# Designing a minibinder for an AraC family regulator

The target is an AraC family transcriptional regulator from Sphingobacteriaceae, or possibly one domain of it.

Target sequence: MVVKTEEIRVLTLEDFESPDLGFFITSLQSYNQHYCSLFSLPNQRRFYMIIFLEDQAGRFVVDQSSTQIHKGEVLSVSPTSVCTFEIDKQAKGWMVLFTDAFFSKRYNDNVLYDFSFLKSNSVCKQLEYTEDMPRWRMMMDAMYDEFKRSGADSRTILRSYLNIVLGIMERHNGIAVDAPYNREKESKVRLFEQLLEQYYRRERFPSFYAEKLNISTNYLNRICKERRSRSVGEVIRDRILMEAERLLYHTFKTVSEISFELGFDSSSYFITFFKKKHGLSPEEFRKTQR

Starting minibinder: SDEEELARATDELAFAVLDVFPTSDDLAPPEIDEATLRAYERALARYERAVRALGGRASERQRQLVLRGRREGEIYRREFERQRRARARARRR

Predicted complex (target, then binder):
Amino acid sequence: MVVKTEEIRVLTLEDFESPDLGFFITSLQSYNQHYCSLFSLPNQRRFYMIIFLEDQAGRFVVDQSSTQIHKGEVLSVSPTSVCTFEIDKQAKGWMVLFTDAFFSKRYNDNVLYDFSFLKSNSVCKQLEYTEDMPRWRMMMDAMYDEFKRSGADSRTILRSYLNIVLGIMERHNGIAVDAPYNREKESKVRLFEQLLEQYYRRERFPSFYAEKLNISTNYLNRICKERRSRSVGEVIRDRILMEAERLLYHTFKTVSEISFELGFDSSSYFITFFKKKHGLSPEEFRKTQR
Amino acid sequence: SDEEELARATDELAFAVLDVFPTSDDLAPPEIDEATLRAYERALARYERAVRALGGRASERQRQLVLRGRREGEIYRREFERQRRARARARRR
């Protein structure tokens, strides 16, 4: 049940007429009327997406997994995941979109990275909130009203509401609060992963990323091993492989086009690289995925 | 051609550097494997030859990658030697 296209569409907040704010909120009814076609084909996003489903149901296909979302559930979708999204026409709830820049700009560059559920590799379903739905509805109504007001102070107010929402979601994930030392290491590794999203197509060298973070390559490898059980090189390689798999699965692009898009100077090297991981050429891999 | 060799050498270098710290058992500290380090050093030498073959046609980015590759190789060679000495000390204890 995989929809394929010639190219994976990348959505930005311009598609929702909110490019400068970096934040957008809409009811799922308005989403069905005005925006649902944007999500009917495979897409990536330059924003985080959170869906609060109050009534009815929906279905996400995220990367290669299908997940249903039901009444009283919250779903978060990472910017890098490839998804399609369908919900019942009578669905009730909220869709909240925001960028790193919106959340972090004025208060702390690292605050967004304290939320484990916003990892780049996506987690679809976060929590069930049916017992606390009136409180969530009140917060979403308040955010929506503030978003419509569009006053000079709306960014600050919306950021505060979003911080409360994200904090409550993190609480429900049951993740233990790390010691300050471990939190600093976790923050550095997440910054590495964020840089990797920007540069993985063209920058292979671990030292490039370490320099951007103002730390040594050896230190970056140590903390990456501690926090992700993989070396920096392994994380970089796996990110390239993951995108290759996504392009093969979701698009009709040729192997040559995929290799070029992923920054390989040699298509034959890409084929060898891919085959080392999968035991199959990219073309054979695509065939097994139908 | 010189351009085809450079393309292959570029990709080989880029991915050899990623293998210098191979996957080890889950909680072990990251250790440099000498075979992967030597493979990286060979890939760097191949890349340097390919850039040299282009001569004045080599781009600034290509020349800068030679310099980055050398610095990274020196860092990893020193770290490999440090790790080897540390293991030898630990065994004597």

All structures and binding effects here are computed predictions, not experimental measurements.

Trial 1. With E79H, predicted binding is weaker than for the starting design, which remains the running best. Glu79, in the binder's third helix, rests against target Asn218, whereas histidine only grazes it. Binder Tyr40 also loses contact with target Phe205, and binder Arg68 with target Phe208, so the cost may extend beyond the changed position.

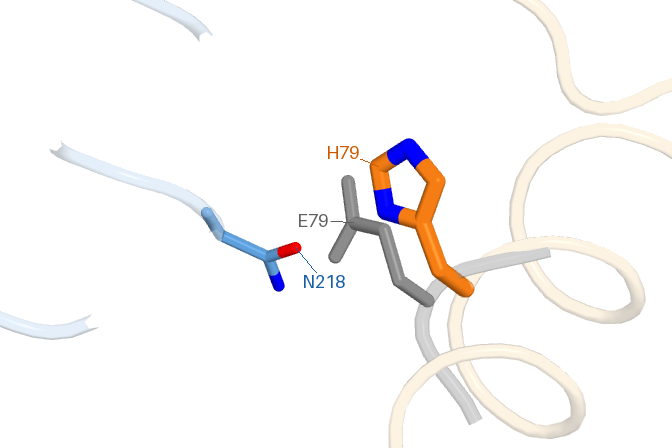
E79H beside target Asn218, with the old side chain in gray, the new one in orange and the target's residues in blue. These views use one predicted model apiece and draw its polar contacts as dashes; only those that persist from model to model count as bonds in the text.

Trial 2. A14G is favored by the calculation and is carried forward. In the binder's first helix, Ala14 lies against target Arg204, while glycine makes only faint contact with Arg204 and Phe205. Elsewhere, the backbone of binder Ala28 gains a hydrogen bond to target Lys225. Removing the methyl group may let the binder settle a little differently.

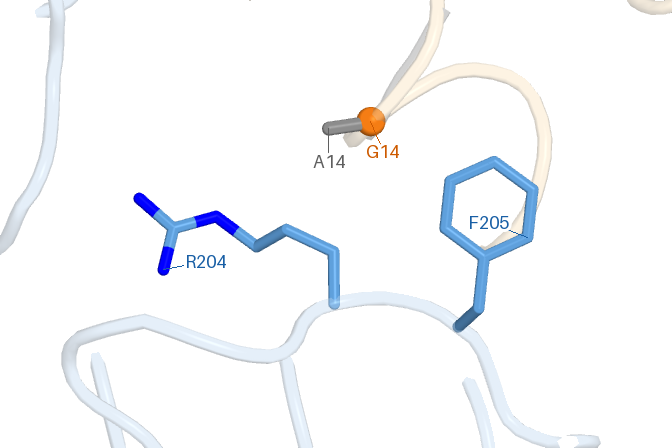
A14G with target Arg204 and Phe205.

Trial 3. A28G improves predicted binding and joins A14G in the running best. This binder loop position keeps its backbone hydrogen bond to target Lys225. The backbone of binder Asp26 now bonds to that lysine too, and binder Pro30 gains contact with target Asn221. Glycine allows backbone angles that alanine resists, which may help the loop fit this surface.

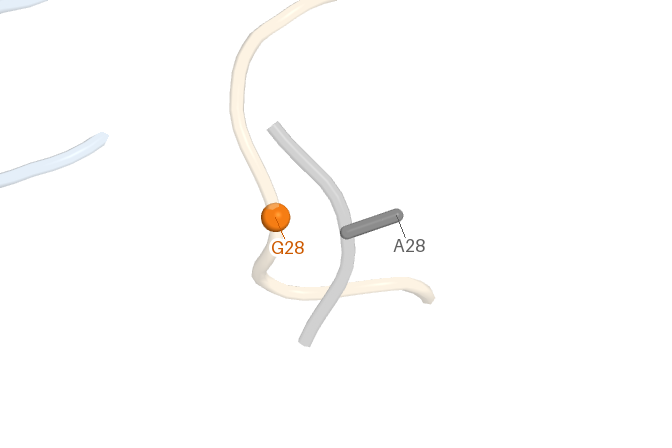
A28G, with the old binder laid onto the new pose and no target residue near enough to draw.

Trial 4. R68P makes predicted binding much weaker. From the binder's third helix, Arg68 lies against target Phe205 and Phe208, hydrogen bonds to Ser207 and forms a salt bridge with Glu211. Proline retains only the Phe205 contact and probably distorts the helix. The binder shifts, bringing its Arg8 onto target Ser268 and Tyr269 while parting its Leu13 and Val17 from target Phe205 and Pro206, respectively.

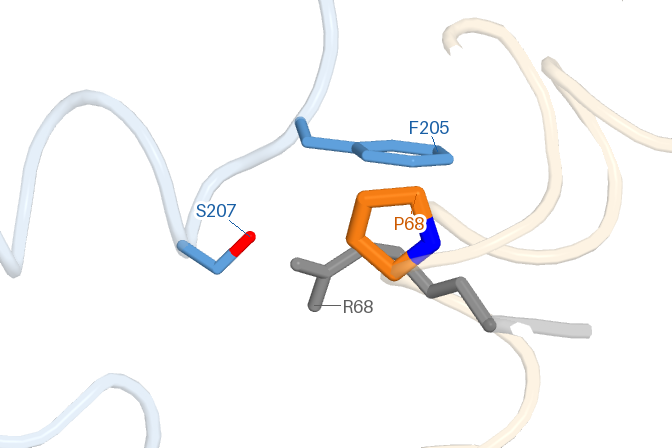
R68P with target Phe205 and Ser207, the old binder overlaid on the new pose.

Trial 5. The calculation strongly disfavors D11E. Asp11, in the binder's first helix, nestles against target Phe264, Asp265 and Tyr269 and hydrogen bonds to the backbone of Asp265 and Ser266, despite the nearby negative charge. Glutamate keeps only the Tyr269 contact, and binder Phe15 loses touch with target Ile240. Since the charge is the same, the likely problem is length: an extra methylene puts the carboxylate out of register with the target backbone.

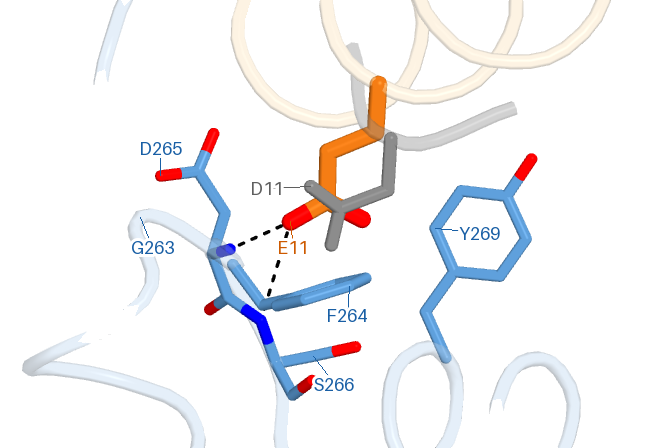
D11E with target Gly263, Phe264, Asp265, Ser266 and Tyr269.

Trial 6. D26H leaves predicted binding essentially unchanged and is not kept. In the binder loop, the backbone hydrogen bond from Asp26 to target Lys225 gives way to glancing contacts between histidine and target Val10, Arg46 and Lys225. That particular bond appears to be dispensable.

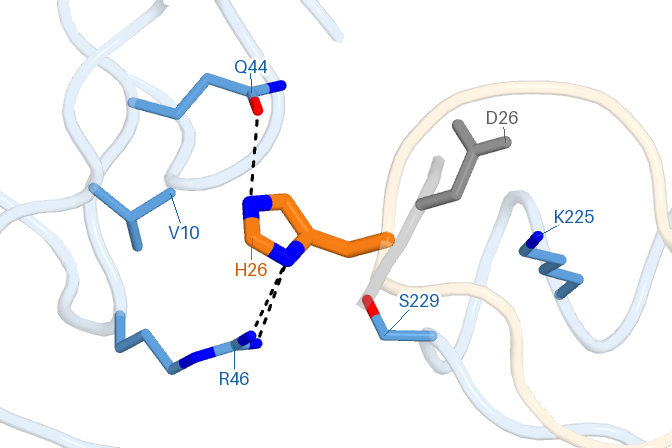
D26H with target Val10, Gln44, Arg46, Lys225 and Ser229, the old binder overlaid on the new pose.

Trial 7. Predicted binding is about the same with R71K, so the running best keeps its arginine. Arg71, in the binder's third helix, only brushes target Glu211, and lysine finds no lasting partner. Swapping one positive side chain for another seems to matter little where the contact is so light.

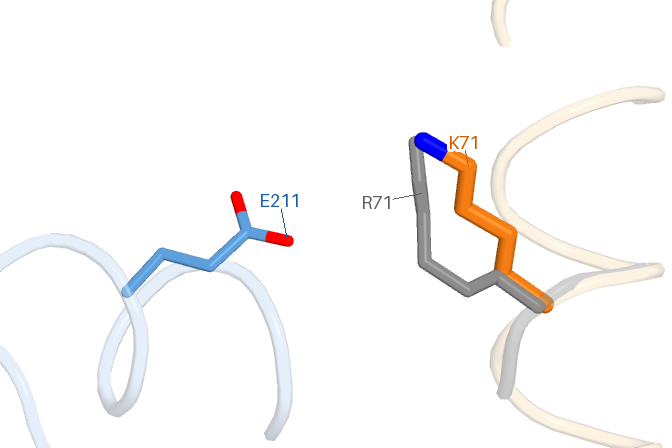
R71K with target Glu211.

Trial 8. P30F reduces predicted binding. Pro30 in the binder loop fits against target Asn221, Arg222 and Lys225, but the larger phenylalanine merely skims Asn221. Binder Asp26 and Gly28 lose their backbone bonds to target Lys225, and binder Tyr76 comes away from target Thr217. Proline's compact, rigid ring may hold the loop in a shape that suits this target helix.

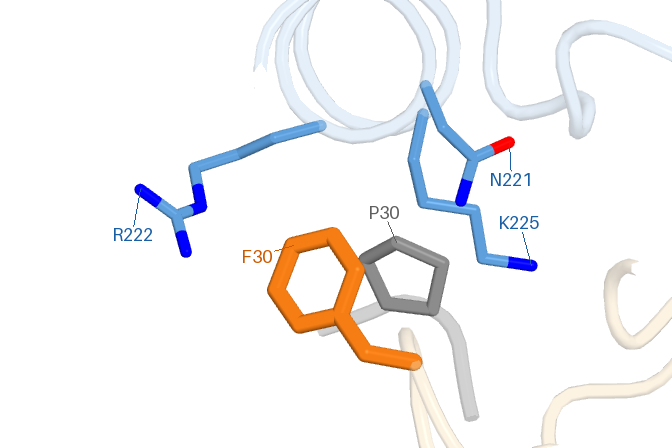
P30F with target Asn221, Arg222 and Lys225.

Trial 9. With L27W/P30Q, predicted binding is far weaker. Binder position 27 trades a faint contact with target Lys225 for an equally faint one with Ser229. Glutamine gives up proline's close fit, only grazing target Asn218, Asn221 and Lys225. Hydrogen bonds from binder Phe21, Thr23 and Gly28 to the target also disappear. Losing Pro30 is a plausible cause, given trial 8, but the tryptophan may contribute.

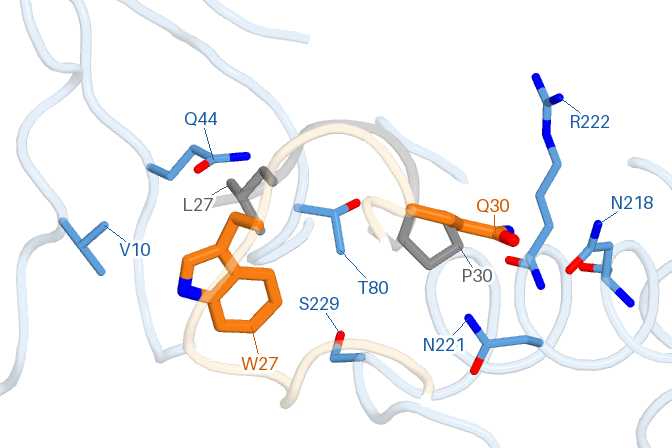
L27W/P30Q with target Val10, Gln44, Thr80, Asn218, Asn221, Arg222 and Ser229.

Trial 10. R8S is neither favored nor disfavored by the calculation, and the running best stands. At this stage Arg8, in the binder's first helix, hardly reaches target Ser266, and serine has no stable contact with the target. There seems to be little here for a shorter side chain to lose.

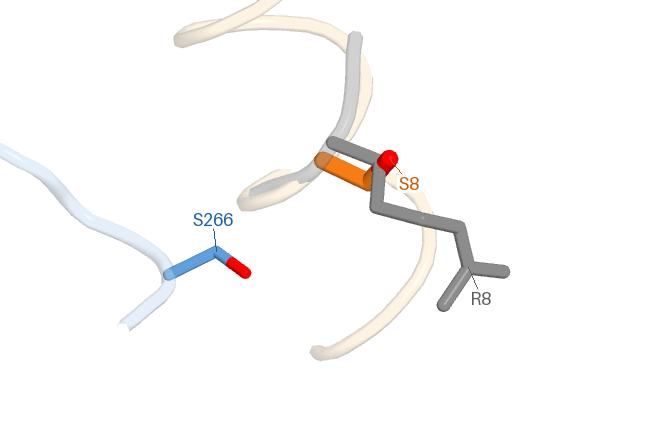
R8S with target Ser266.

Trial 11. Predicted binding is greatly reduced by F15P. Phe15, in the binder's first helix, sits among target Arg204, Ile240, Phe264, Tyr269 and Phe273, a largely hydrophobic pocket well suited to an aromatic ring. The proline variant cannot be placed reliably on the target, so its contacts are unknown. Proline probably both underfills the pocket and disturbs the helix, and this trial cannot separate those effects.

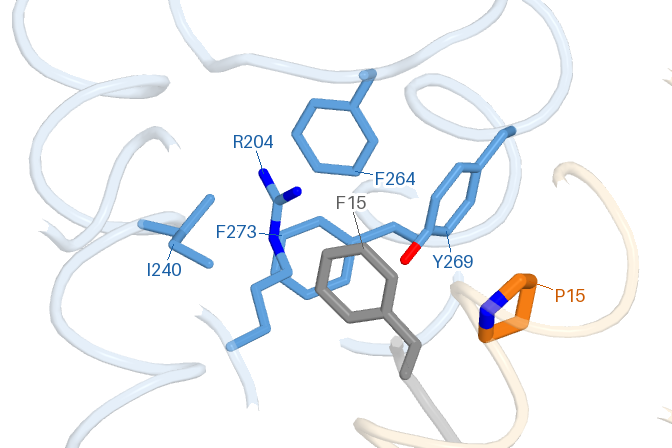
F15P with target Arg204, Ile240, Phe264, Tyr269 and Phe273.

Trial 12. R68L is disfavored by the calculation. Leucine preserves the binder's contact with target Phe205 but misses Phe208, and it cannot replace arginine's bonds to Ser207 and Glu211. Because leucine is comfortable in a helix, this suggests that arginine's interactions matter in themselves. The larger penalty for proline may reflect added backbone strain.

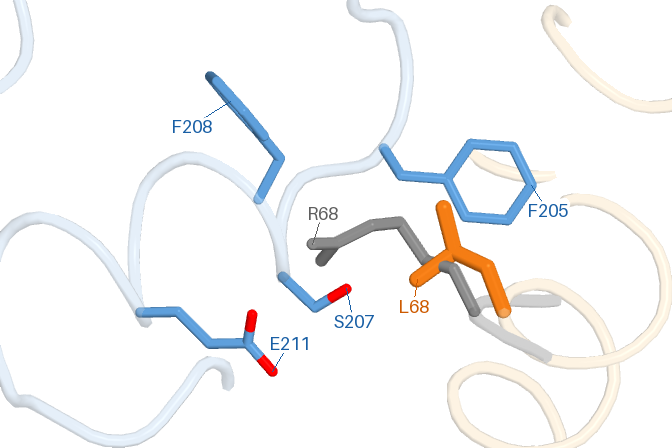
R68L with target Phe205, Ser207, Phe208 and Glu211.

Trial 13. A7L/E12A sharply reduces predicted binding. The local contacts of the binder's first helix do not explain why: position 7 still lies against target Asp265, and position 12 still grazes target Tyr269. Farther away, binder Phe21 loses its backbone bond to target Ser231, and binder Pro30 leaves target Asn221. Neither change can be blamed individually.

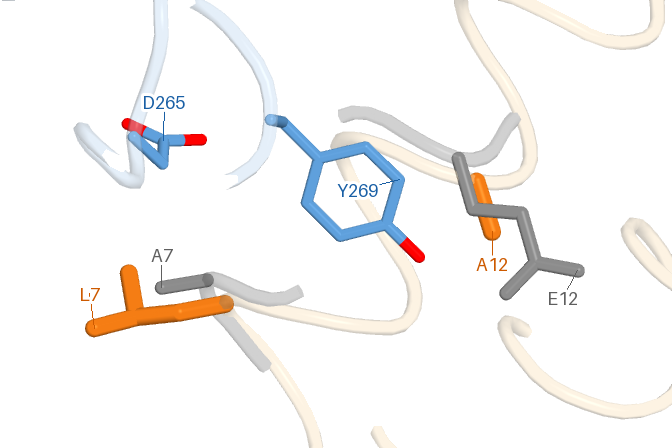
A7L/E12A with target Asp265 and Tyr269.

Trial 14. Predicted binding is stronger with F21Y/L27P, and both loop changes enter the running best. Binder Tyr21 keeps phenylalanine's contact with target Asn221 and its backbone bond to Ser231, and adds a hydrogen bond to Asn218. Binder Pro27, like the leucine before it, only brushes target Lys225, while binder Pro30 loses contact with target Asn221. The gain could come from the new hydroxyl, a stiffer loop or both.

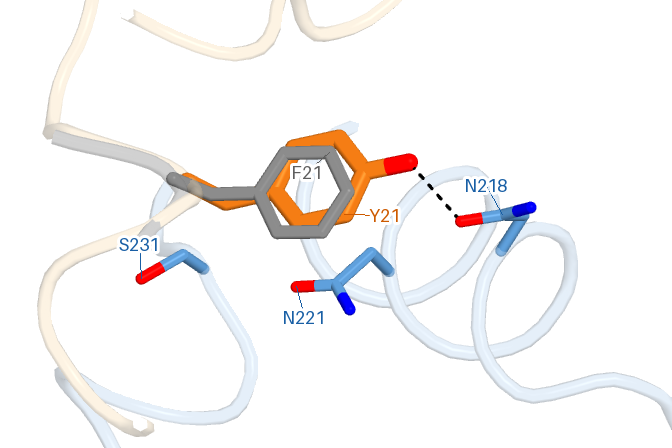
F21Y with target Asn218, Asn221 and Ser231.

Trial 15. R8F/E12A weakens predicted binding. In the current running best, binder Arg8 hydrogen bonds to target Ser268. Phenylalanine gives up that bond and leans on target Tyr269, which binder Ala12 also meets more closely than glutamate does. The added nonpolar contact apparently fails to compensate for removing the charged side chains. E12A appears in both disfavored first-helix pairs but is never tested alone.

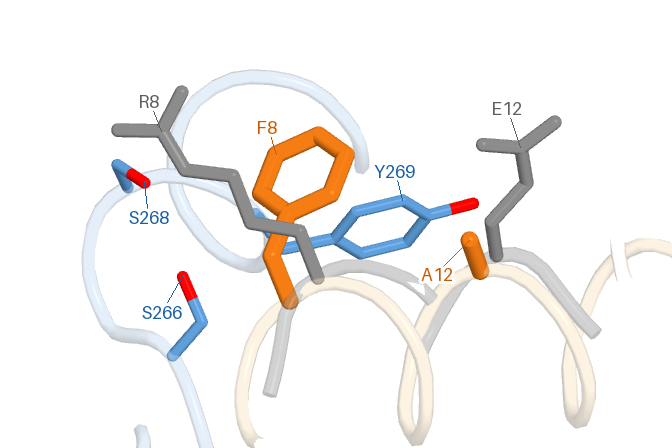
R8F/E12A with target Ser266, Ser268 and Tyr269.

Trial 16. With R68Y, predicted binding is reduced. The binder's tyrosine still touches target Phe205 and hydrogen bonds to Ser207, and it adds a bond to the backbone of Phe208. However, the packing against Phe208 and the salt bridge to Glu211 are gone, as are backbone-mediated bonds between binder Leu18 and target Arg237 and between binder Glu72 and target Ser207. Every replacement tried here points to the value of arginine's combined reach and charge.

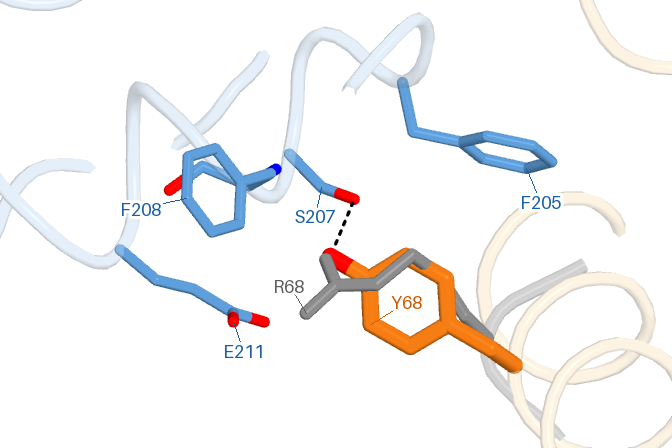
R68Y with target Phe205, Ser207, Phe208 and Glu211.

The best design overall comes from trial 14 and carries A14G/F21Y/L27P/A28G. Its predicted binding is much stronger than that of the starting design, and its interface is modelled with confidence.

Final minibinder: SDEEELARATDELGFAVLDVYPTSDDPGPPEIDEATLRAYERALARYERAVRALGGRASERQRQLVLRGRREGEIYRREFERQRRARARARRR

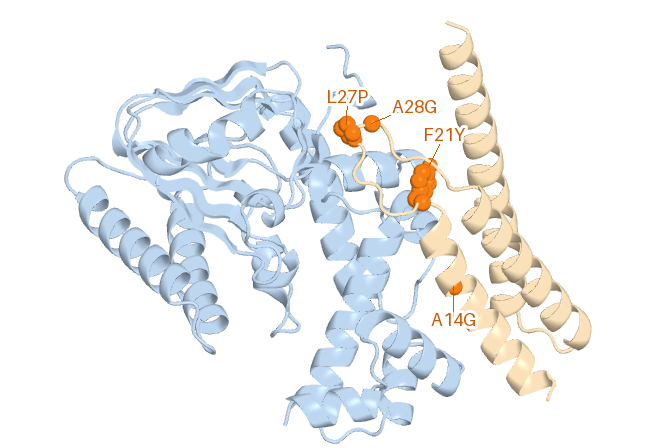
The whole final complex, with the target in pale blue, the binder in pale orange and side chains that differ from the start as orange spheres.

Against this target, the predictions favor a first helix with a short aspartate at position 11, bonded to the backbone of target Asp265 and Ser266, and phenylalanine at 15, filling the pocket around target Phe264, Tyr269 and Phe273. Glycine is preferred to alanine at binder position 14. In the third helix, arginine at 68 is favored, spanning target Phe205, Ser207, Phe208 and Glu211. The model also places binder Leu13, Val17, Tyr40 and Leu65 around target Phe205, and binder Leu18 and Asp19 against target Arg237, although no trial tests those positions.

In the binder loop, the calculation favors glycine at 28 and proline at 30 beside target Lys225, along with Tyr21 and Pro27 as a pair. The single swaps at binder positions 8, 26 and 71 make little difference in the designs where they are tried. The predictions argue against proline at helical positions 15 and 68, a longer acid at 11, an uncharged residue at 68, histidine at 79, a bulky replacement for Pro30, and the pairs A7L/E12A and R8F/E12A.